The starting design is a 93-residue helical minibinder set against a nitroreductase family deazaflavin-dependent oxidoreductase from Actinomycetota. Every structure here is modeled, and every verdict on binding is a prediction from those models, not a measurement.

Target sequence: MGSRVLEVPGRKTGEPRRTPVNLLTLDHARYLVAPRGHTQWVRNLRASGRGRLLVGRRSESFTANELEDDDKPPVLRAYLKRWKVEVGVFFEGVGPDSSDEELRRIAPDHPVFRIEPFNGPGAPRPGSPQP

Starting design: DRERRFFIYSRRFLRLARRIARRLEREYGVDTSEILEKIRDLERNPPTLKSLADLMDYFDYAFDEASEDDPDDELYGLEFDLDRLFFAIARAA

The predicted pose of the binder on its target:
Amino acid sequence: MGSRVLEVPGRKTGEPRRTPVNLLTLDHARYLVAPRGHTQWVRNLRASGRGRLLVGRRSESFTANELEDDDKPPVLRAYLKRWKVEVGVFFEGVGPDSSDEELRRIAPDHPVFRIEPFNGPGAPRPGSPQP
Amino acid sequence: DRERRFFIYSRRFLRLARRIARRLEREYGVDTSEILEKIRDLERNPPTLKSLADLMDYFDYAFDEASEDDPDDELYGLEFDLDRLFFAIARAA
Repeated sequence: MGSRVLEVPGRKTGEPRRTPVNLLTLDHARYLVAPRGHTQWVRNLRASGRGRLLVGRRSESFTANELEDDDKPPVLRAYLKRWKVEVGVFFEGVGPDSSDEELRRIAPDHPVFRIEPFNGPGAPRPGSPQP
Repeated sequence: DRERRFFIYSRRFLRLARRIARRLEREYGVDTSEILEKIRDLERNPPTLKSLADLMDYFDYAFDEASEDDPDDELYGLEFDLDRLFFAIARAA
């Protein structure tokens, strides 16, 4: 199902904040898509540029780069193809078979982040499962 | 069967939504009158996935207002629970 729990530090407090997300893998890259738009986790991730994905007792730290609107259509298409039943209501009738122009039209309302494993040398990272 | 699950989950969702709205008002000073009005409408008229999604948009603005100083763990937990229940409803539809 791709389901993960996203953990991002709060943008003012630094406290870890958790949100359910679906992790999209497309062409060996991984993406987080915000179907409801510019919500709290989006703002926190923009501010920190990094977070964690949790599955059970496992976690993975990552860095995030937000996609420009023009780069979103193939990611949004794949996301809708995978999870249309769950999230399609937020995309105003745009679906996986819609044109690139239609996907581009709704792209500003749907933040997308490309994430990469964070493997900074020698430093433990915030959000380790060990308190 | 599917319709019955949708109805059961949507009633749970509306109860949670009302609890969150009242907490936002009481503890964060957020004006939730429009949210409570929408909830009453959805209690009187059978909800659809679209109408529940529209209610989520009202909550996004309300959480935005409440998070002037970044929401605490409790507020964030309420948003998490609301999201989980909404997506459970979407899967049942």

The binder presents helices 3 and 4 and the loop between them. At one end, nonpolar side chains meet the target's helical Val89 and Phe90. Helix 4 crosses the target strand from Arg17 to Pro20, while acidic binder residues pair with target Arg17, Arg36 and Arg43. Each design alters the incumbent, the best so far. Swapped residues are always the binder's, and the partners they touch are the target's.

The first design swaps aspartate 57 to leucine and glutamate 68 to tryptophan. Asp57, in helix 3, has no steady partner, and Glu68, in the loop, hydrogen bonds through its backbone to Lys12. The model expects binding to rise sharply, and this becomes the incumbent. Leu57 packs against Arg36 and Phe90, while Trp68 only grazes Arg11. Added nonpolar contact is a plausible cause, though this design cannot separate the swaps.

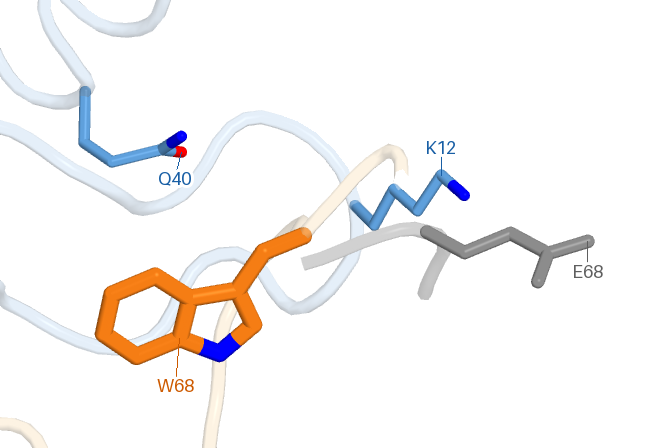
Glutamate 68 to tryptophan near target Lys12 and Gln40, with the old side chain gray, the new one orange and target residues blue. Here and below, any dashes link polar atoms that lie close in one sampled model; the text goes by what most predictions agree on, which may be fewer bonds.

Next comes aspartate 83 to glutamine in helix 4, where the aspartate rests on Pro20 and forms a salt bridge with Arg36. The variant is a stronger predicted binder and is carried forward. Gln83 keeps Pro20 but gives up the bridge, and binder Phe86 gains Val89. A neutral amide may cost less to bury beside proline than a charge does.

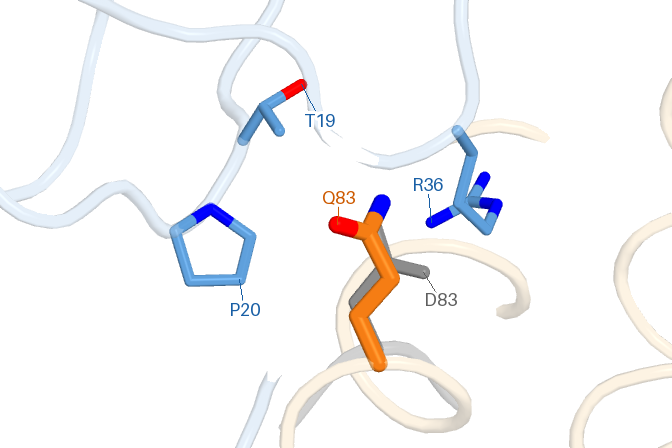
Aspartate 83 to glutamine beside target Thr19, Pro20 and Arg36.

Alanine 53 to threonine alters a helix 3 residue nestled against Val89 and Phe90. The swap weakens modeled binding and is dropped. Thr53 keeps both partners, while binder Leu49 replaces Lys50 against Val89. A branched, polar side chain may fit this nonpolar spot less comfortably.

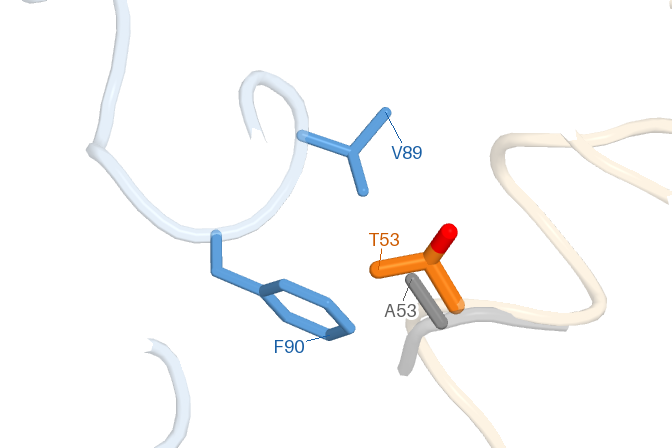
Alanine 53 to threonine beside target Val89 and Phe90.

Phenylalanine 80 to serine changes a helix 4 residue that covers Val5, Arg18, Thr19 and Pro20. Predicted affinity decreases steeply, and the incumbent stands. The model finds no reliable placement for the binder, probably because a small hydroxyl side chain cannot replace the ring's broad surface.

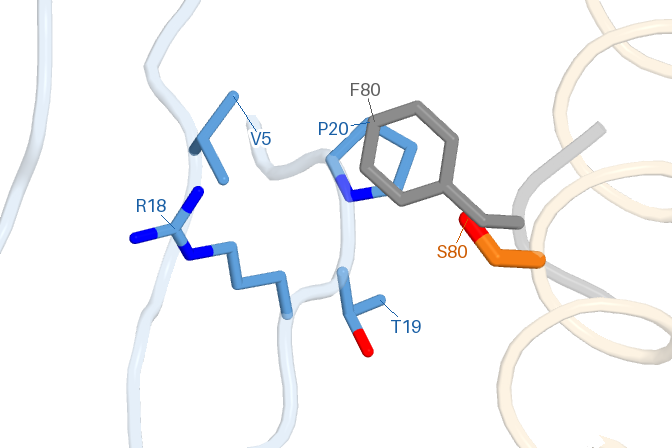
Phenylalanine 80 to serine with target Val5, Arg18, Thr19 and Pro20.

In the loop, aspartate 70 to asparagine replaces a residue that lies against Gly10, Lys12 and Thr13, hydrogen bonds to Thr13 and pairs with Arg17. The model expects binding to fall a long way, and the swap is discarded. No convincing pose emerges. Since asparagine nearly matches aspartate in shape, the charge is probably what matters.

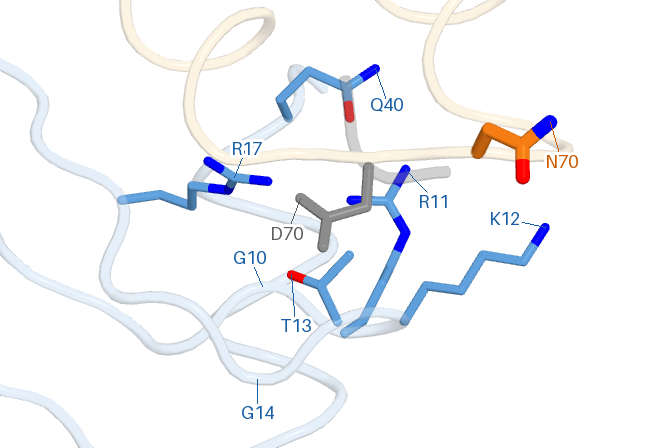
Aspartate 70 to asparagine, laid onto the earlier pose, near target Gly10, Lys12, Thr13 and Arg17.

Another design combines phenylalanine 63 to glutamate with phenylalanine 87 to alanine. Phe63, in helix 3, brushes Gln40, and Phe87, in helix 4, leans on Glu86. This is predicted to be a stronger binder and becomes the incumbent. Both new residues keep the same partners, so the contacts explain neither the gain nor which swap supplies it.

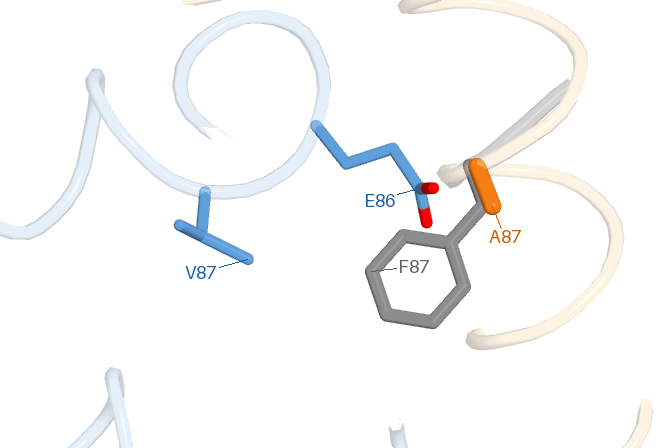
Phenylalanine 87 to alanine beside target Glu86 and Val87.

Aspartate 70 to histidine comes with phenylalanine 80 to glutamine, changing the loop's link to Thr13 and Arg17 and the ring over the strand. Together they greatly weaken predicted binding and are set aside. The binder's position becomes uncertain. Losing either the charge or the ring could be enough.

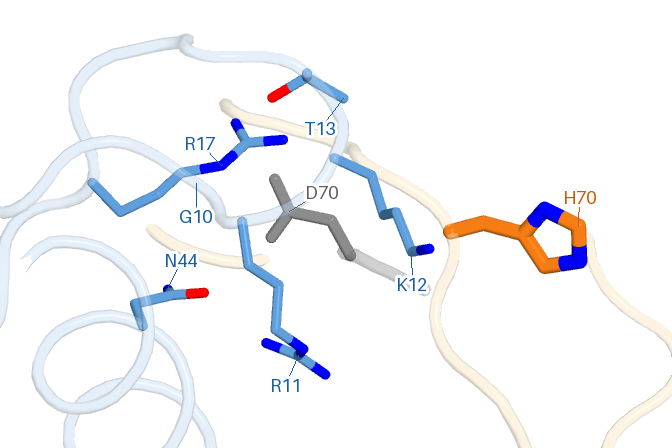
Aspartate 70 to histidine, laid onto the earlier pose, near target Lys12, Thr13 and Arg17.

Tyrosine 76 to arginine is paired with phenylalanine 80 to methionine. Tyr76, in helix 4, packs against Arg17 and Gln40 and hydrogen bonds to Asn44, a turn from Phe80 on the strand. Computed affinity decreases greatly, so neither is kept. Again there is no trustworthy pose. Arginine may repel Arg17, and flexible methionine may be a poor substitute for a flat ring.

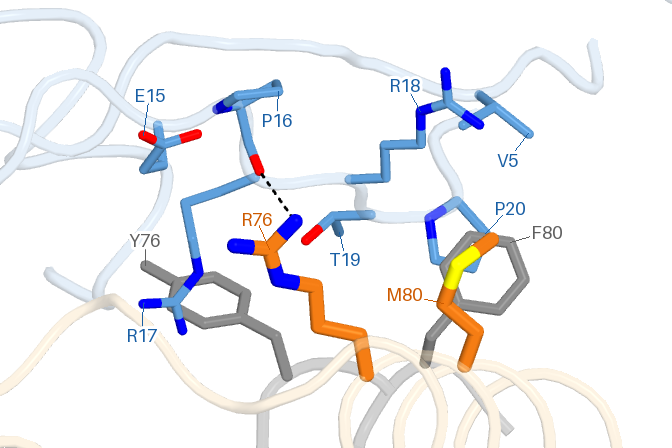
Tyrosine 76 to arginine and phenylalanine 80 to methionine, with target Val5 and Glu15 through Pro20.

Arginine 91 to lysine, near the end of helix 4, alters a salt bridge to Glu86. The model expects binding to hold about level, and the incumbent stays. Lys91 loses the bridge and only skims Val85, suggesting that this peripheral pair contributes little.

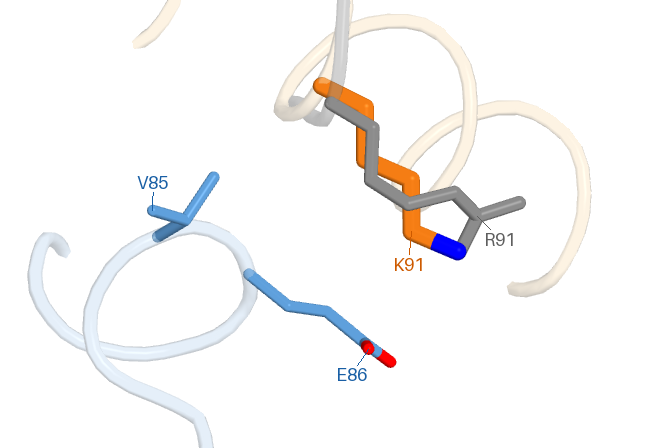
Arginine 91 to lysine near target Val85 and Glu86.

Tryptophan 68 to glutamate restores the original loop residue in place of a ring that hardly reaches Arg11. The variant is a stronger predicted binder and takes over as incumbent. Glu68 makes backbone hydrogen bonds to Arg11 and Arg43, and binder Asp69 gains a salt bridge with Lys12. An acidic loop seems to suit this basic surface, which also points to Leu57 as the source of the first design's gain.

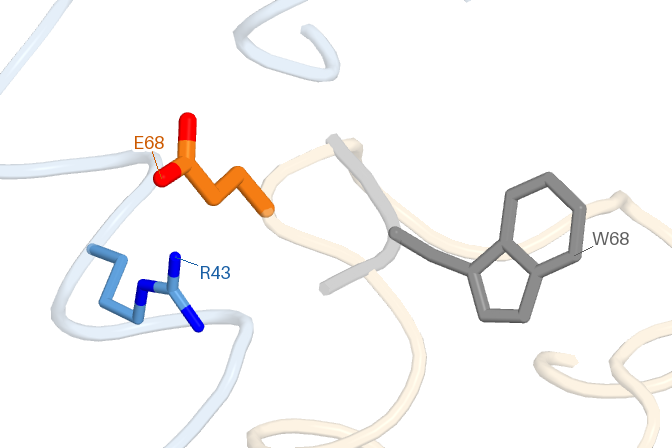
Tryptophan 68 to glutamate near target Arg43, with the old binder laid onto the new pose.

Proline 71 to leucine changes a loop residue that touches Gln40 and bonds through its backbone to Arg17. This leaves modeled binding roughly as it is and is not adopted. Leu71 keeps both contacts, although nearby hydrogen bonds rearrange. A backbone bond need not depend on one particular side chain.

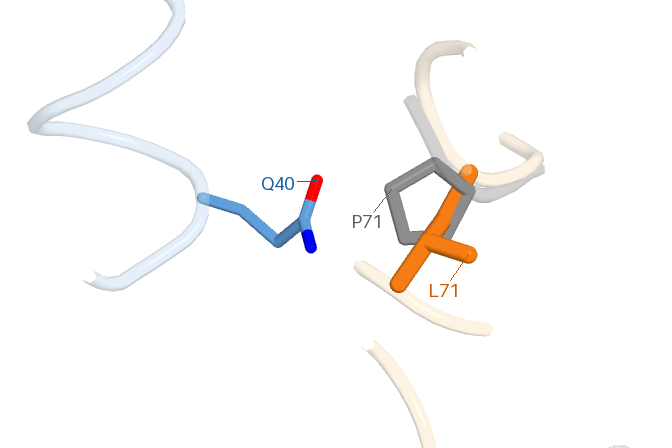
Proline 71 to leucine beside target Gln40.

Tyrosine 76 to aspartate accompanies glutamine 83 to tyrosine. Tyr76 contacts Arg17, Gln40 and Asn44, while Gln83 rests on Pro20 and by now hydrogen bonds to Arg36. Predicted affinity decreases sharply, and the pair is rejected. Asp76 bridges to Arg17 but loses the ring's contacts, and Tyr83 keeps both partners and adds packing on Arg36. The lost ring is the likelier cause, though neither swap is tested alone.

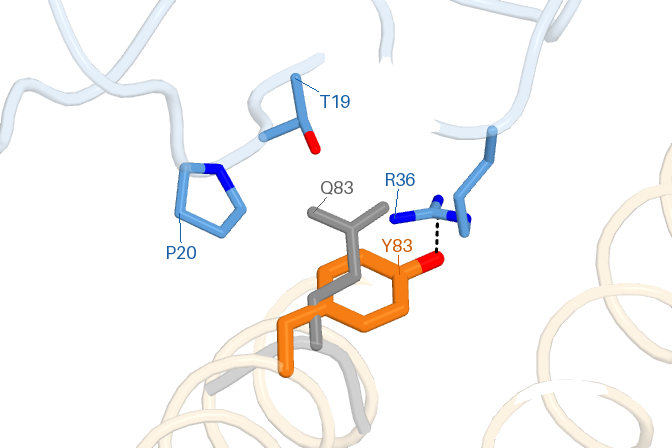
Glutamine 83 to tyrosine beside target Thr19, Pro20 and Arg36.

Phenylalanine 7 to arginine falls in helix 1, at a position with no lasting target contact. The model expects binding to hold, and the incumbent remains. Arg7 finds no partner either, as fits a site away from the interface.

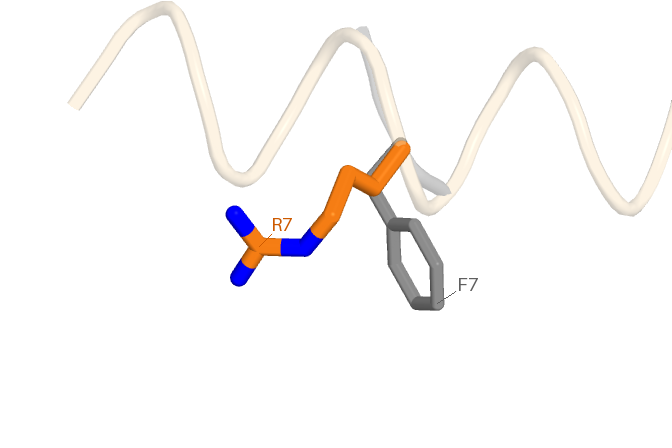
Phenylalanine 7 to arginine, with no target residue close enough to draw.

Aspartate 64 to alanine is joined by leucine 75 to histidine. Asp64, in helix 3, pairs with Arg43, whereas Leu75, in helix 4, has no regular partner. The result is a much weaker predicted binder and is not kept. Ala64 just brushes Gln40 and Arg43, His75 stays off the target, and the loop loses several contacts. The lost bridge could matter, or histidine could disturb the binder's own packing.

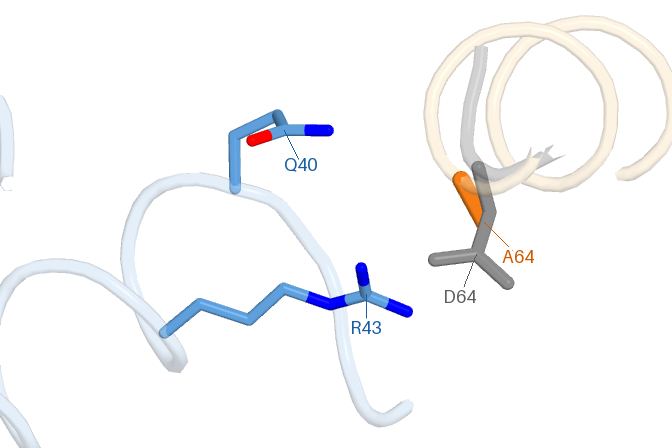
Aspartate 64 to alanine near target Gln40 and Arg43.

Proline 71 to tyrosine revisits the loop's contacts with Arg17 and Gln40. It weakens predicted binding, so proline stays. Tyr71 keeps both contacts, while binder Glu68 and Gln83 lose hydrogen bonds to Arg43 and Arg36. Leucine loses those too, so they do not explain the drop. The ring may simply be too bulky.

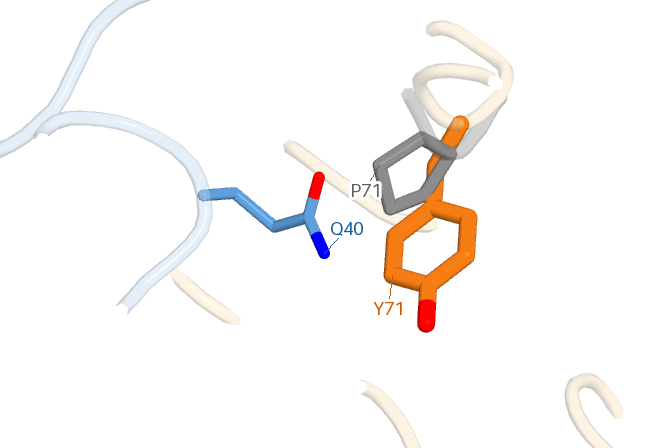
Proline 71 to tyrosine beside target Gln40.

Arginine 23 to lysine comes with arginine 84 to isoleucine. Arg23, in helix 1, is clear of the target, and Arg84, in helix 4, lies on Pro20. Computed affinity holds about steady, and the incumbent is retained. Lys23 has no partner and Ile84 still meets Pro20, suggesting that this contact needs no charge.

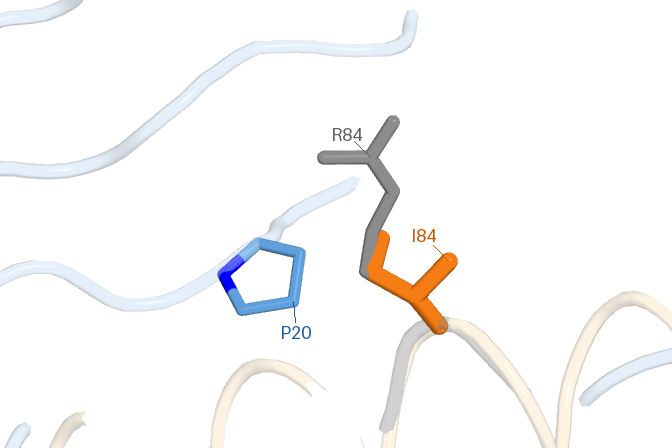
Arginine 84 to isoleucine beside target Pro20.

Aspartate 70 to alanine, with arginine 84 to histidine, changes the residue touching Gly10, Thr13 and Arg17 and the one resting on Pro20. The model expects binding to fall steeply, and both are dropped. His84 keeps Pro20, but Ala70 only grazes Arg17 and Gln40. Given the asparagine result, the missing carboxylate is the likely cause.

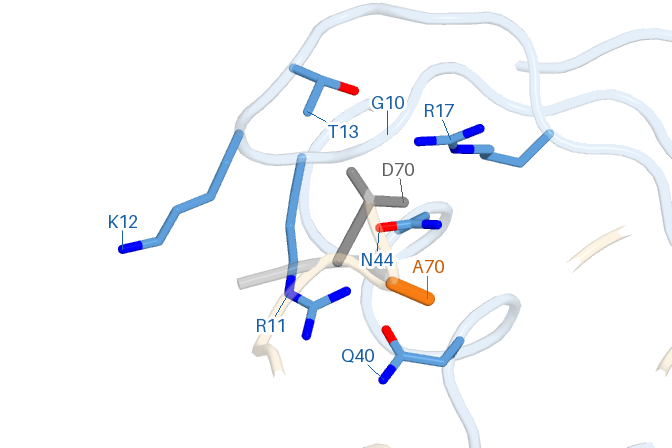
Aspartate 70 to alanine near target Gly10, Thr13, Arg17 and Gln40.

Arginine 11 to glutamine is combined with aspartate 64 to alanine. The binder's Arg11, in helix 1, has no steady partner, while Asp64 bridges to Arg43. The variant is predicted to bind about equally well, leaving the incumbent in place. Gln11 stays off the target and Ala64 scarcely reaches Arg43. Unless Gln11 compensates, the bridge looks dispensable, which casts suspicion on His75 in the earlier pairing.

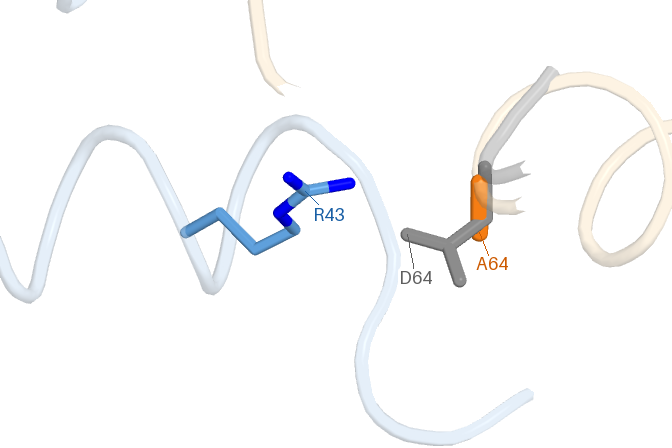
Aspartate 64 to alanine near target Arg43.

The best design overall is the one that restores Glu68. It carries Leu57, Glu63, Gln83 and Ala87, has a confidently modeled interface, and is predicted to bind far better than the start.

Its sequence: DRERRFFIYSRRFLRLARRIARRLEREYGVDTSEILEKIRDLERNPPTLKSLADLMLYFDYAEDEASEDDPDDELYGLEFDLQRLFAAIARAA

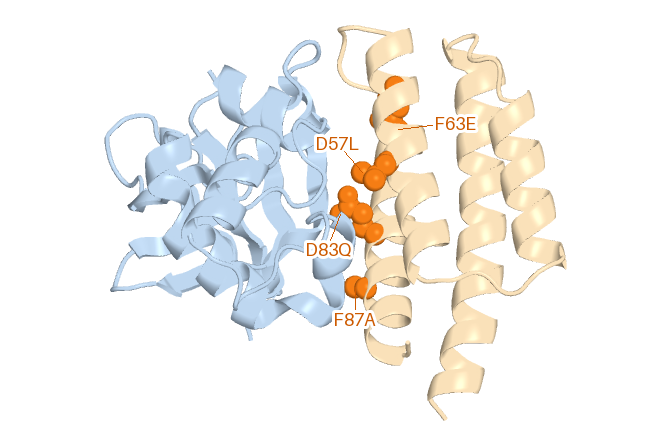
The final complex, with the target pale blue, the binder pale orange and side chains that differ from the start as orange spheres.

Against this target, the predictions favor a binder anchored by Asp70, whose carboxylate meets Thr13 and Arg17, and Phe80, whose ring covers the strand around Pro20. Tyr76 probably supports them, though it is only ever changed alongside another residue. The predictions also favor small Ala53 and nonpolar Leu57 against the target's Phe90, neutral Gln83 beside Pro20, and an acidic loop, including Glu68, facing the target's basic residues. Glu63 and Ala87 are favored as a pair, while positions 84 and 91, and probably 64, allow some freedom. The changes to avoid are removing the charge at 70 or the ring at 80, putting threonine at 53, placing bulky aromatics at 68 or 71, and, less certainly, introducing histidine at 75.